# Designing an antibody against a polymerase beta nucleotidyltransferase domain

The target was a polymerase beta nucleotidyltransferase domain-containing protein from Desulfuromonadia.

Target sequence: MIDISPKHLEEVRKILRQQLPHALIWAFGSRVTAKASEGSDLDLVVHSPDDEALPLGRAREAFRDSNLPFTVELLDWATIPEHFRHEILKNYVVIFPSEIPENLAG

Starting antibody Fv, with heavy (HC) and light (LC) chains each numbered sequentially: VH: EVQLVESGGGLVQPGGSLRLSCAASGFTFGSKSIHWVRQAPGKGLEWVASINRGTGKTYYADSVKGRFTISADTSKNTAYLQMNSLRAEDTAVYYCARTPPVSSNDPIAGFAYWGQGTLVTVSS VL: DIQMTQSPSSLSASVGDRVTITCRASQSINYWLAWYQQKPGKAPKLLIYSGSSLQSGVPSRFSGSRSGTDFTLTISSLQPEDFATYYCQQIDPVTSLRTFGQGTKVEIK

A model of the two together, with the target as the first chain:
Amino acid sequence: MIDISPKHLEEVRKILRQQLPHALIWAFGSRVTAKASEGSDLDLVVHSPDDEALPLGRAREAFRDSNLPFTVELLDWATIPEHFRHEILKNYVVIFPSEIPENLAG
Amino acid sequence: EVQLVESGGGLVQPGGSLRLSCAASGFTFGSKSIHWVRQAPGKGLEWVASINRGTGKTYYADSVKGRFTISADTSKNTAYLQMNSLRAEDTAVYYCARTPPVSSNDPIAGFAYWGQGTLVTVSS
Amino acid sequence: DIQMTQSPSSLSASVGDRVTITCRASQSINYWLAWYQQKPGKAPKLLIYSGSSLQSGVPSRFSGSRSGTDFTLTISSLQPEDFATYYCQQIDPVTSLRTFGQGTKVEIK
């Protein structure tokens, strides 16, 4: 579904848990459309309720300080243009929160 | 301490108009969305409208779209709900509500703060 | 348009019982869900936000979970102060529209 290793995905999710524990976050772009190279950015968009703009500086800094082998680009859904929102809606993956299983059977 | 106080409720005839106010105190008002939720007597909760005070964007339930207008005055820490073309089914207690203030990088979607409600009765 | 189906509409339980309330969304799992408690004559009180996160000051006997489009509120050991009506609320992250479930009344047996 998303073109990054399980190890790197867990590191991304760890940083998100520390910085944005209650956010809804989608991946989009080449890592989702099967068009990524090893050095491609990981493009993430962060949702806020009611289109409230978010101060993402600390989260961005945490990703810059990480040992991930690619750049993580954090976008704020509230501030991106409508046409870009429509493009993201064509192909995205929910990466955060991780699913919290109560019953995985079925 | 955060407080929300609704006012402006009362009795109004069908087709009439009424304006509700939500006054906020106890923290900086200037960054968070304000919401109206109503509850008809003996019924459940119904979200009515929201405004993002930073962008001016407004959101409405289908049941009120075109008849109700939400607005805000950031200089007075007050939001308003203008209700026009009122119907009997608009009879309810109207609450204003808010998510927590923006004091962190982390969005919280739930309404942590509620007023006491103001009653609107639409009856001939 | 997302509809929330909350079940059961009411239930009777005794102090100490484990109580489970479910909300099912009609569509997509890509949205927030909150749980509220309301006592007669009072405004609702937030219990759970973002599906499973416990609001400050809410007792740990309350928990929320999600499986697909099914969201569950659990009270692990019902206390006398927990007899109330409970509502879920979905918040669509794309549209910012909100919908409440119809409520579940928890009554003393």
């Amino acid at each position: 579904m998303i073109d990054i290793s399980p190890k790197h995905l867990e590191e991304v999710r760890k940083i998100l848990r520390q910085q944005l524990p209650h956010a809804l976050i989608w991946a989009f772009g080449s890592r989702v459309t099967a068009k990524a190279s090893e050095g491609s950015d990981l493009d993430l968009v962060v949702h806020s309720p009611d289109d409230e703009a978010l101060p993402l500086g600390r989260a961005r800094e945490a990703f810059r300080d990480s040992n991930l082998p690619f750049t993580v680009e954090l976008l704020d859904w509230a501030t991106i243009p409508e046409h870009f929102r429509h493009e993201i809606l064509k192909n995205y993956v929910v990466i955060f929160p991780s699913e919290i299983p109560e019953n995985l059977a079925g | 301490e955060v407080q929300l106080v609704e006012s402006g409720g009362g009795l109004v005839q069908p087709g009439g108009s009424l304006r509700l106010s939500c006054a906020a105190s106890g923290f900086t008002f200037g960054s968070k969305s304000i919401h109206w939720v109503r509850q008809a007597p003996g019924k459940g909760l119904e979200w009515v409208a929201s405004i993002n005070r930073g962008t001016g964007k407004t959101y409405y339930a289908d049941s009120v779209k075109g008849r109700f207008t939400i607005s805000a005055d950031t200089s007075k820490n007050t939001a308003y709900l203008q209700m026009n073309s009122l119907r009997a089914e608009d009879t309810a207690v109207y609450y204003c509500a808010r998510t927590p203030p923006v004091s962190s990088n982390d969005p919280i979607a739930g309404f942590a703060y509620w007023g006491q409600g103001t009653l609107v009765t639409v009856s001939s | 348009d997302i509809q929330m189906t909350q079940s059961p509409s009411s239930l009777s339980a005794s102090v100490g019982d484990r109580v489970t309330i479910t909300c099912r969304a009609s569509q997509s799992i890509n949205y927030w869900l909150a749980w509220y408690q309301q006592k007669p004559g009072k405004a609702p009180k937030l219990l759970i936000y973002s599906g499973s996160s416990l609001q400050s000051g809410v007792p740990s006997r309350f928990s929320g979970s999600r499986s697909g489009t099914d969201f569950t509120l659990t009270i692990s050991s019902l206390q006398p102060e927990d007899f109330a009506t409970y509502y879920c609320q979905q918040i669509d992250p794309v549209t910012s529209l909100r919908t409440f479930g119809q409520g579940t009344k928890v009554e003393i047996k």

All structures and binding effects here were computed, and none was tested experimentally.

## Around the target's acidic loop

The first mutant paired HC Ser104Ala in CDR-H3 with LC Ser96Glu in CDR-L3, and its predicted affinity was far lower than that of the starting template. LC Ser96 had hydrogen-bonded to the backbone of target Asp50, while HC Ser104 had no steady partner. The mutant could not be placed reliably. A glutamate beside target Asp50, Asp51 and Glu52 may have been repelled, though this pair alone could not assign blame.

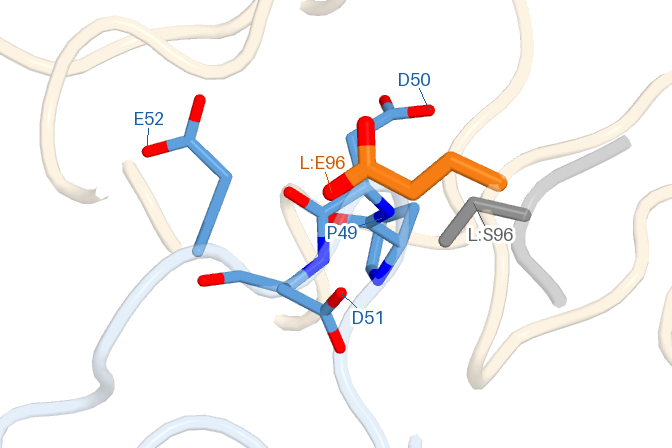
LC Ser96Glu overlaid on the template's pose, with the old side chain gray, the new one orange and target Pro49, Asp50, Asp51 and Glu52 blue. Here and below, any dashes link polar atoms that lie close in one sampled model; the text goes by what most predictions agree on, which may be fewer bonds.

With HC Ser33Asn in CDR-H1, the antibody was expected to bind worse. Serine had rested against target Asp50 and hydrogen-bonded to Glu52. Asparagine touched both and bonded to the Asp50 backbone, but gave up the bonds to Glu52, and LC Ser96 lost its own hydrogen bond. The longer side chain probably crowded this spot.

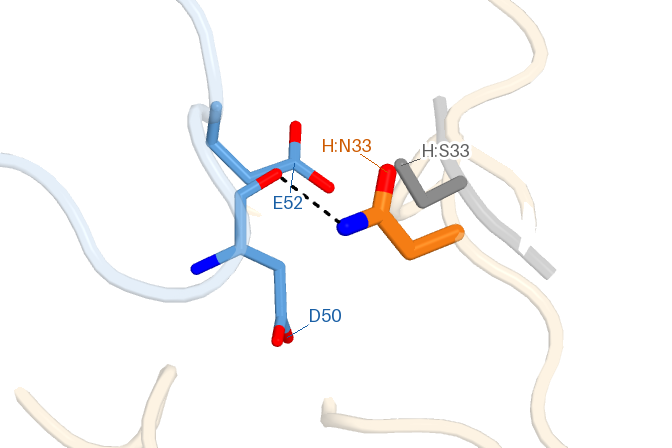
HC Ser33Asn beside target Asp50 and Glu52.

## Target His22 and CDR-H3

In the modeled complex, HC Ser31Ala in CDR-H1 plus LC Tyr49Lys in the framework bound about as favorably as the template. Either residue at HC 31 only grazed target Glu52. The lysine lost tyrosine's packing against target His22, and HC Asp106 lost its hydrogen bonds to that histidine. New packing by HC Val102 and HC Pro107 may have compensated. The starting design remained the template.

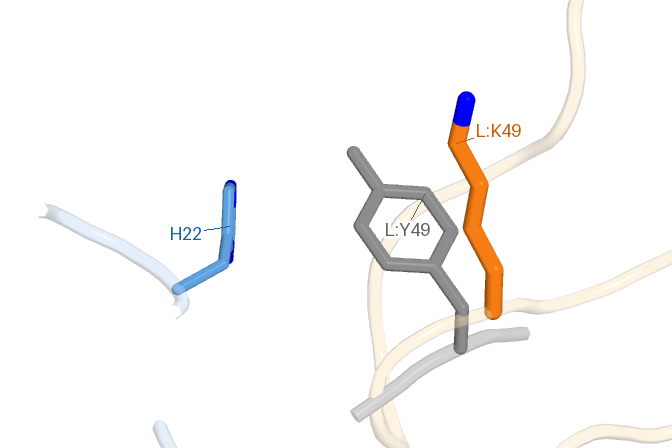
LC Tyr49Lys beside target His22.

Upon HC Thr99Arg and HC Ser104Ala, both in CDR-H3, the complex was predicted to form more readily, and this mutant became the template. Neither original residue had held a steady contact. Arginine now formed salt bridges with target Asp50 and Glu52, while alanine brushed target Gln19, Leu20, Pro21 and Pro55. The pose shifted: HC Val102 settled against target Glu52 and Leu54, and HC Thr55 replaced HC Lys57 and HC Tyr59 as a polar partner of target Asp51. Positive charge facing an acidic loop was an attractive explanation, but neither mutation was tested alone.

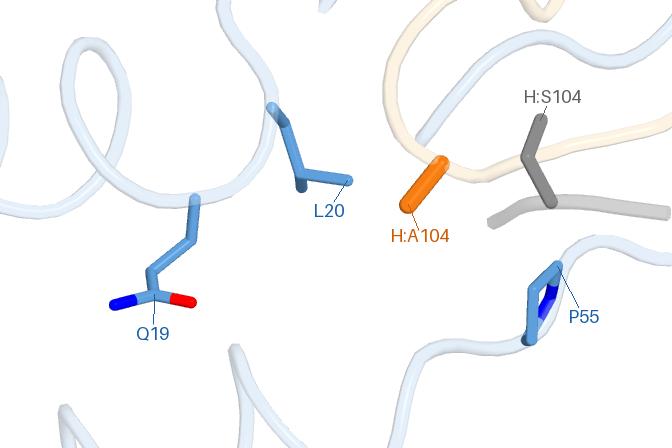
HC Ser104Ala near target Gln19, Leu20 and Pro55, with the old antibody overlaid on the new pose.

## The light-chain loops and CDR-H1

Predicted affinity following LC Ser96Asn was essentially unchanged, so the template stayed. Asparagine kept serine's hydrogen bond to the target Asp50 backbone, packed against that residue and added bonds to target Asp51. Extra hydrogen bonds often gain little, because polar groups must give up water to form them.

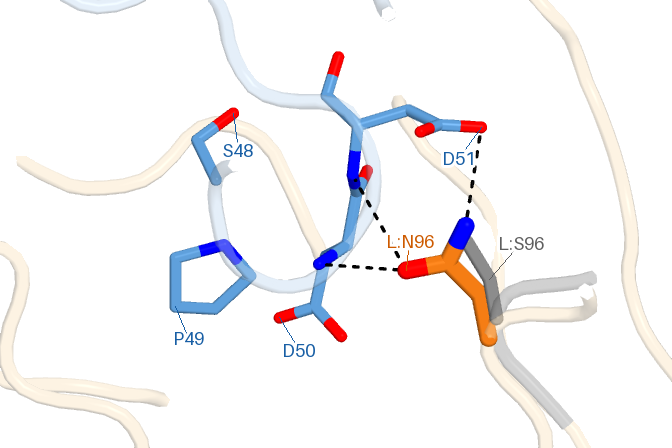
LC Ser96Asn with target Ser48, Pro49, Asp50 and Asp51.

With LC Tyr31Phe in CDR-L1, the antibody was expected to bind about equally well. Tyrosine had lain against target Pro97 and Ile100, whereas phenylalanine, lacking the hydroxyl, met target Leu24. One hydrophobic contact apparently substituted for another.

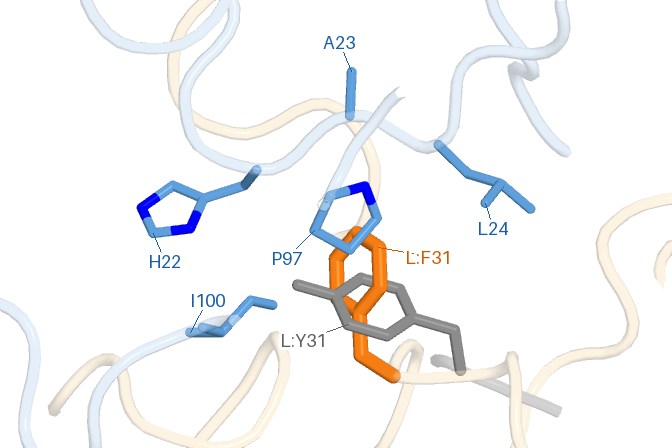
LC Tyr31Phe among target His22, Ala23, Leu24, Pro97 and Ile100.

Modeled with the target, HC Ser103Thr in CDR-H3 plus LC Tyr31Asn bound roughly as favorably as the template. Threonine skimmed target Leu54 and Pro55, as serine had. Asparagine lost tyrosine's packing and found no lasting partner, suggesting that the ring contributed little.

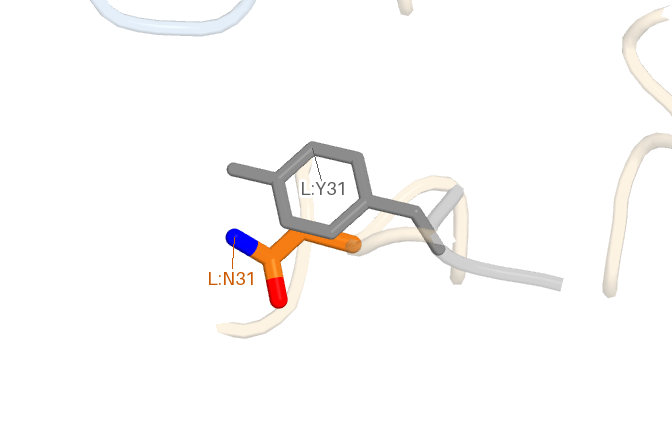
LC Tyr31Asn, with the old antibody overlaid on the new pose and no target residue close enough to draw.

Upon HC Ser33Ala, the complex was predicted to form about as readily. Alanine still packed against target Asp50 and bonded to Glu52 through its own backbone, although serine's other hydrogen bonds vanished. Together with the asparagine result, this suggested that small size mattered more here than the hydroxyl.

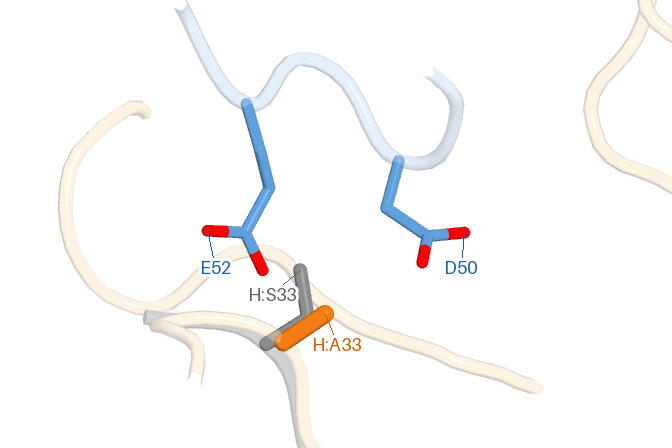
HC Ser33Ala beside target Asp50 and Glu52.

Computed affinity after LC Tyr31Gly stayed about level. Removing the side chain erased its contacts with target Pro97 and Ile100, while neighboring LC Asn30 picked up target Leu24. Aromatic, polar and minimal replacements had all been tolerated at LC 31, but none was carried forward.

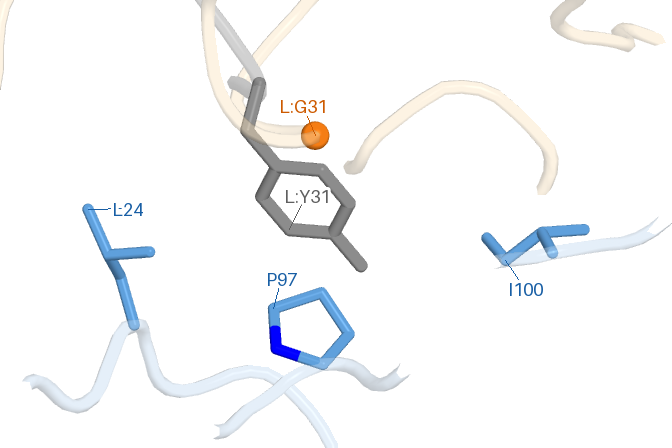
LC Tyr31Gly near target Leu24, Pro97 and Ile100.

## The patch around target Ala23

With HC Pro107Phe in CDR-H3, the antibody was expected to bind much as before, and proline stayed. Phenylalanine preserved proline's packing against target His22, Ala23 and Leu54 and also reached Pro49. This largely nonpolar patch seemed to accept a bigger ring without rewarding it.

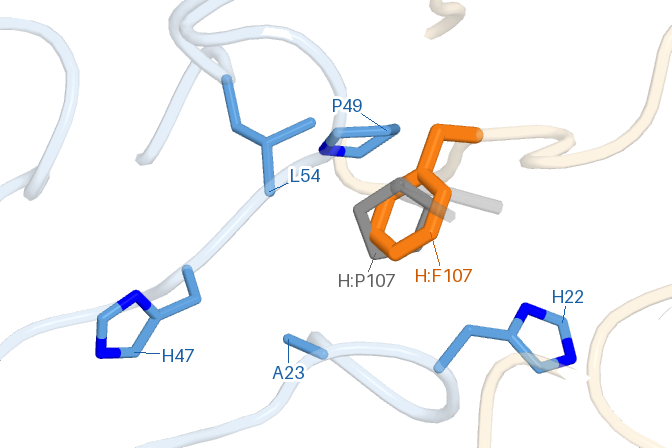
HC Pro107Phe with target His22, Ala23, His47, Pro49 and Leu54.

In the modeled complex, the CDR-L1 mutant LC Trp32Phe bound far more favorably and became the new template. Tryptophan had lain against target Leu24, His47 and Pro49, while the smaller phenylalanine sat against Ala23 and Leu24. HC Asn105 lost a backbone hydrogen bond to target His22, and LC Tyr31 lost touch with target Ile100. The contacts alone did not explain so large a gain, but the bulky indole may have kept the surfaces from fitting comfortably.

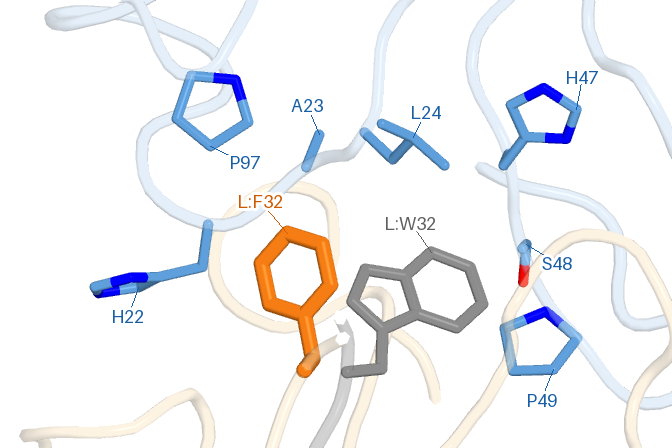
LC Trp32Phe with nearby target residues, including Ala23, Leu24, His47 and Pro49.

## CDR-L3, CDR-L1 and CDR-H2

Upon LC Ser96Val, the complex was predicted to form far less readily. Serine had touched target Pro49 and hydrogen-bonded to the Asp50 backbone. Valine packed against both, but its side chain could not supply that bond, and it probably covered a polar backbone group without satisfying it. HC Lys57 also gained a salt bridge to target Asp51 while approaching the like-charged target Arg85.

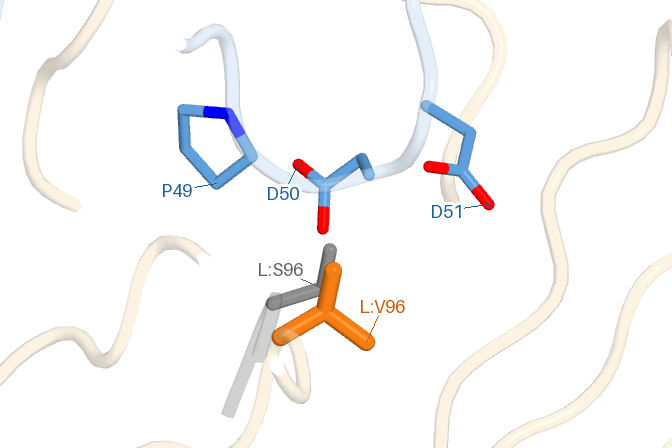
LC Ser96Val beside target Pro49, Asp50 and Asp51.

With LC Phe32Ser in place, the antibody was expected to bind about as well as the template, which kept phenylalanine. Serine lost the packing against target Ala23 and Leu24 and made no steady contact. The earlier gain therefore probably owed more to removing tryptophan than to anything phenylalanine touched.

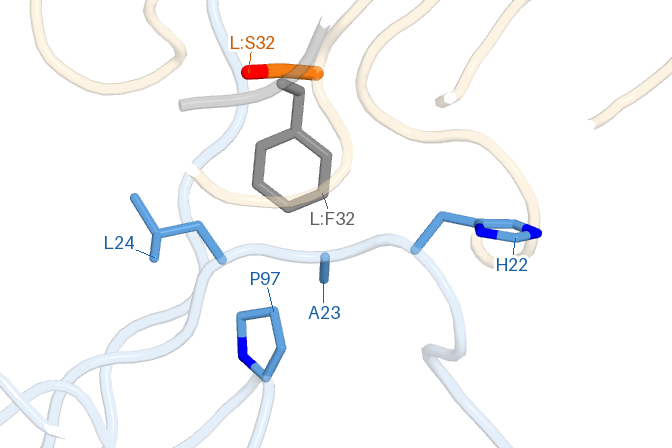
LC Phe32Ser near target His22, Ala23, Leu24 and Pro97.

Predicted affinity following HC Asn52Thr in CDR-H2 and LC Ser96Ala fell sharply. HC Asn52 had hydrogen-bonded to the backbone of target Asp50 and Asp51, and LC Ser96 to that of Asp50. No dependable pose emerged. Alanine lacks the hydroxyl and threonine has a shorter reach than asparagine, so either mutation could have loosened the hold on this loop.

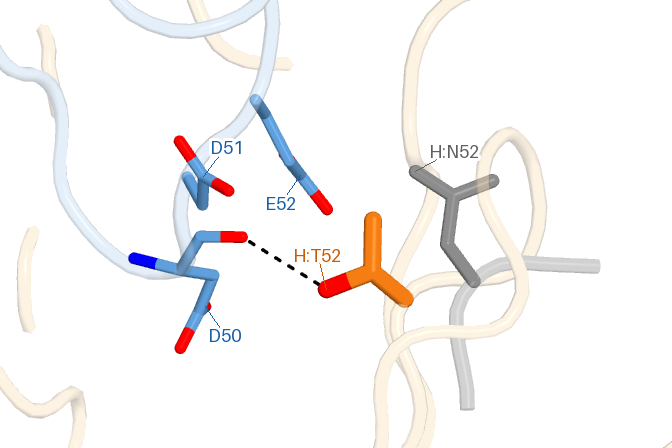
HC Asn52Thr with target Asp50, Asp51 and Glu52.

In modeling, the mutant carrying HC Ser31Asn and, in CDR-L3, LC Arg98Val bound far less favorably than the template. HC Ser31 had only grazed target Glu52, whereas LC Arg98 had formed a salt bridge with target Asp50. Losing that charge pair was the likelier cause, but the mutations came together and the new pose was too uncertain to interpret.

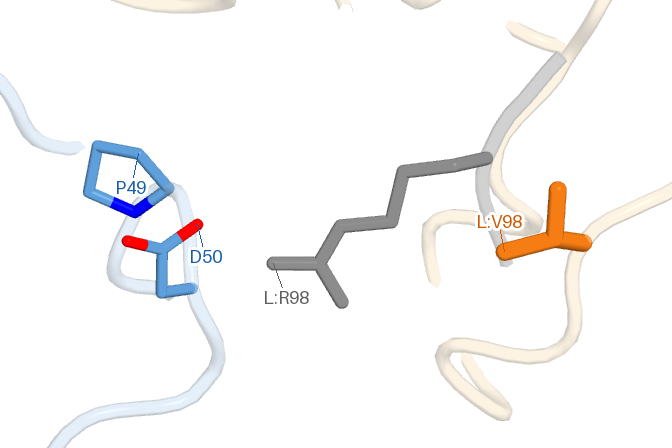
LC Arg98Val near target Pro49 and Asp50.

## The heavy chain's rim

Upon HC Asn105Asp in CDR-H3, the complex was predicted to form about as readily. Both side chains only brushed target Gln19, Pro21 and His22. The added negative charge was perhaps tolerated because it lay away from the acidic loop.

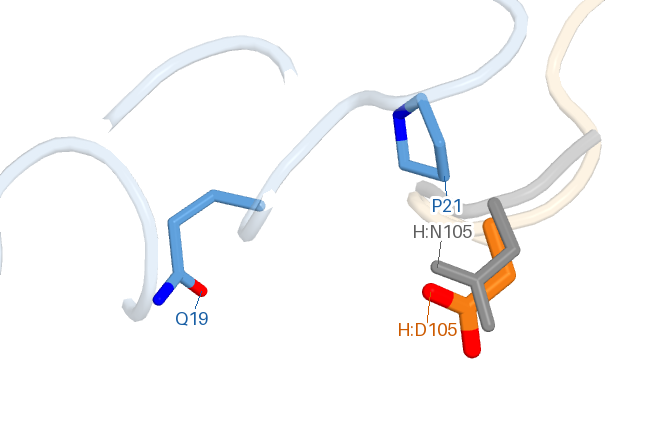
HC Asn105Asp near target Gln19 and Pro21.

Computed affinity after HC Tyr59Ile in CDR-H2 was about the same. Tyrosine had leaned on target Asp50, and isoleucine made no lasting contact. That packing seemed dispensable, and the template stayed.

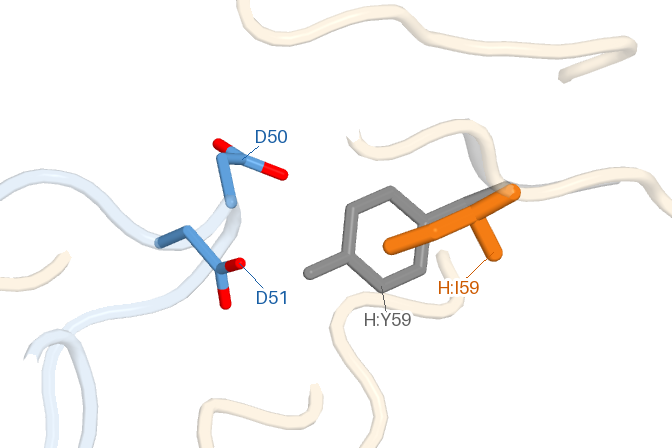
HC Tyr59Ile near target Asp50 and Asp51.

With HC Ser103Val in place, the antibody was expected to bind worse. Serine's faint contact with target Leu54 and Pro55 disappeared, and HC Lys57 approached target Arg85, although that also happened in neutral mutants. Similarly shaped threonine had been tolerated in an earlier double mutant, so a hydroxyl may have helped here. The contacts gave no firm explanation.

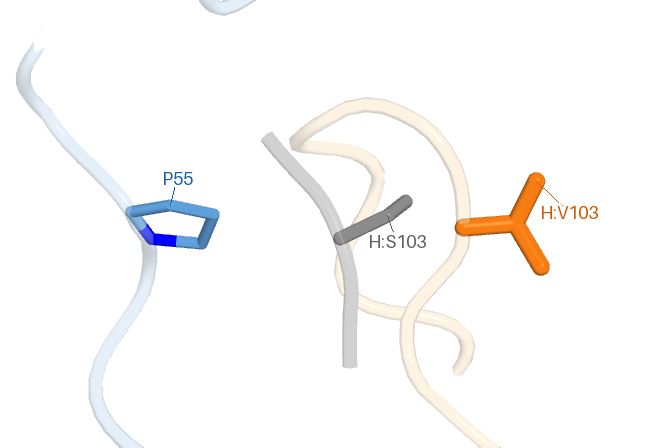
HC Ser103Val near target Pro55.

## The whole interface

The best design carried HC Thr99Arg, HC Ser104Ala and LC Trp32Phe. It was predicted to bind far better than the starting antibody, with a confidently modeled interface.

Final sequence: VH: EVQLVESGGGLVQPGGSLRLSCAASGFTFGSKSIHWVRQAPGKGLEWVASINRGTGKTYYADSVKGRFTISADTSKNTAYLQMNSLRAEDTAVYYCARRPPVSANDPIAGFAYWGQGTLVTVSS VL: DIQMTQSPSSLSASVGDRVTITCRASQSINYFLAWYQQKPGKAPKLLIYSGSSLQSGVPSRFSGSRSGTDFTLTISSLQPEDFATYYCQQIDPVTSLRTFGQGTKVEIK

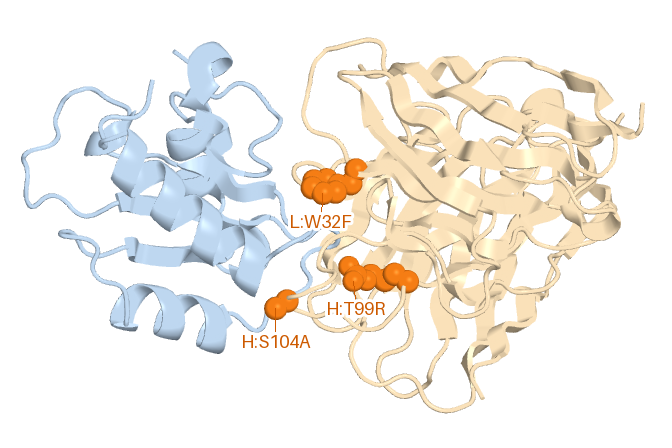
The final complex, with the target pale blue, the antibody pale orange and the mutated side chains as orange spheres.

The predictions favored a polar grip on the target's Asp50, Asp51 and Glu52. That meant a hydrogen-bonding serine or asparagine at LC 96, a small residue at HC 33 and, judging from double mutants, keeping HC Asn52 and the positive LC Arg98. HC Arg99 was favored together with HC Ala104, although its salt bridges were not among the final model's main contacts.

Beside that loop, the favored design used modest hydrophobic side chains: HC Val102 and HC Pro107 around target Leu54, LC Phe32 and LC Pro93 against target Leu24, and LC Val94 against target Trp26, His47 and Trp77. LC 32 did about as well with serine, and LC 31, HC 59, HC 105 and HC 107 tolerated the replacements tried. The predictions argued against tryptophan at LC 32, asparagine at HC 33, valine at HC 103, and nonpolar or, less certainly, acidic residues at LC 96.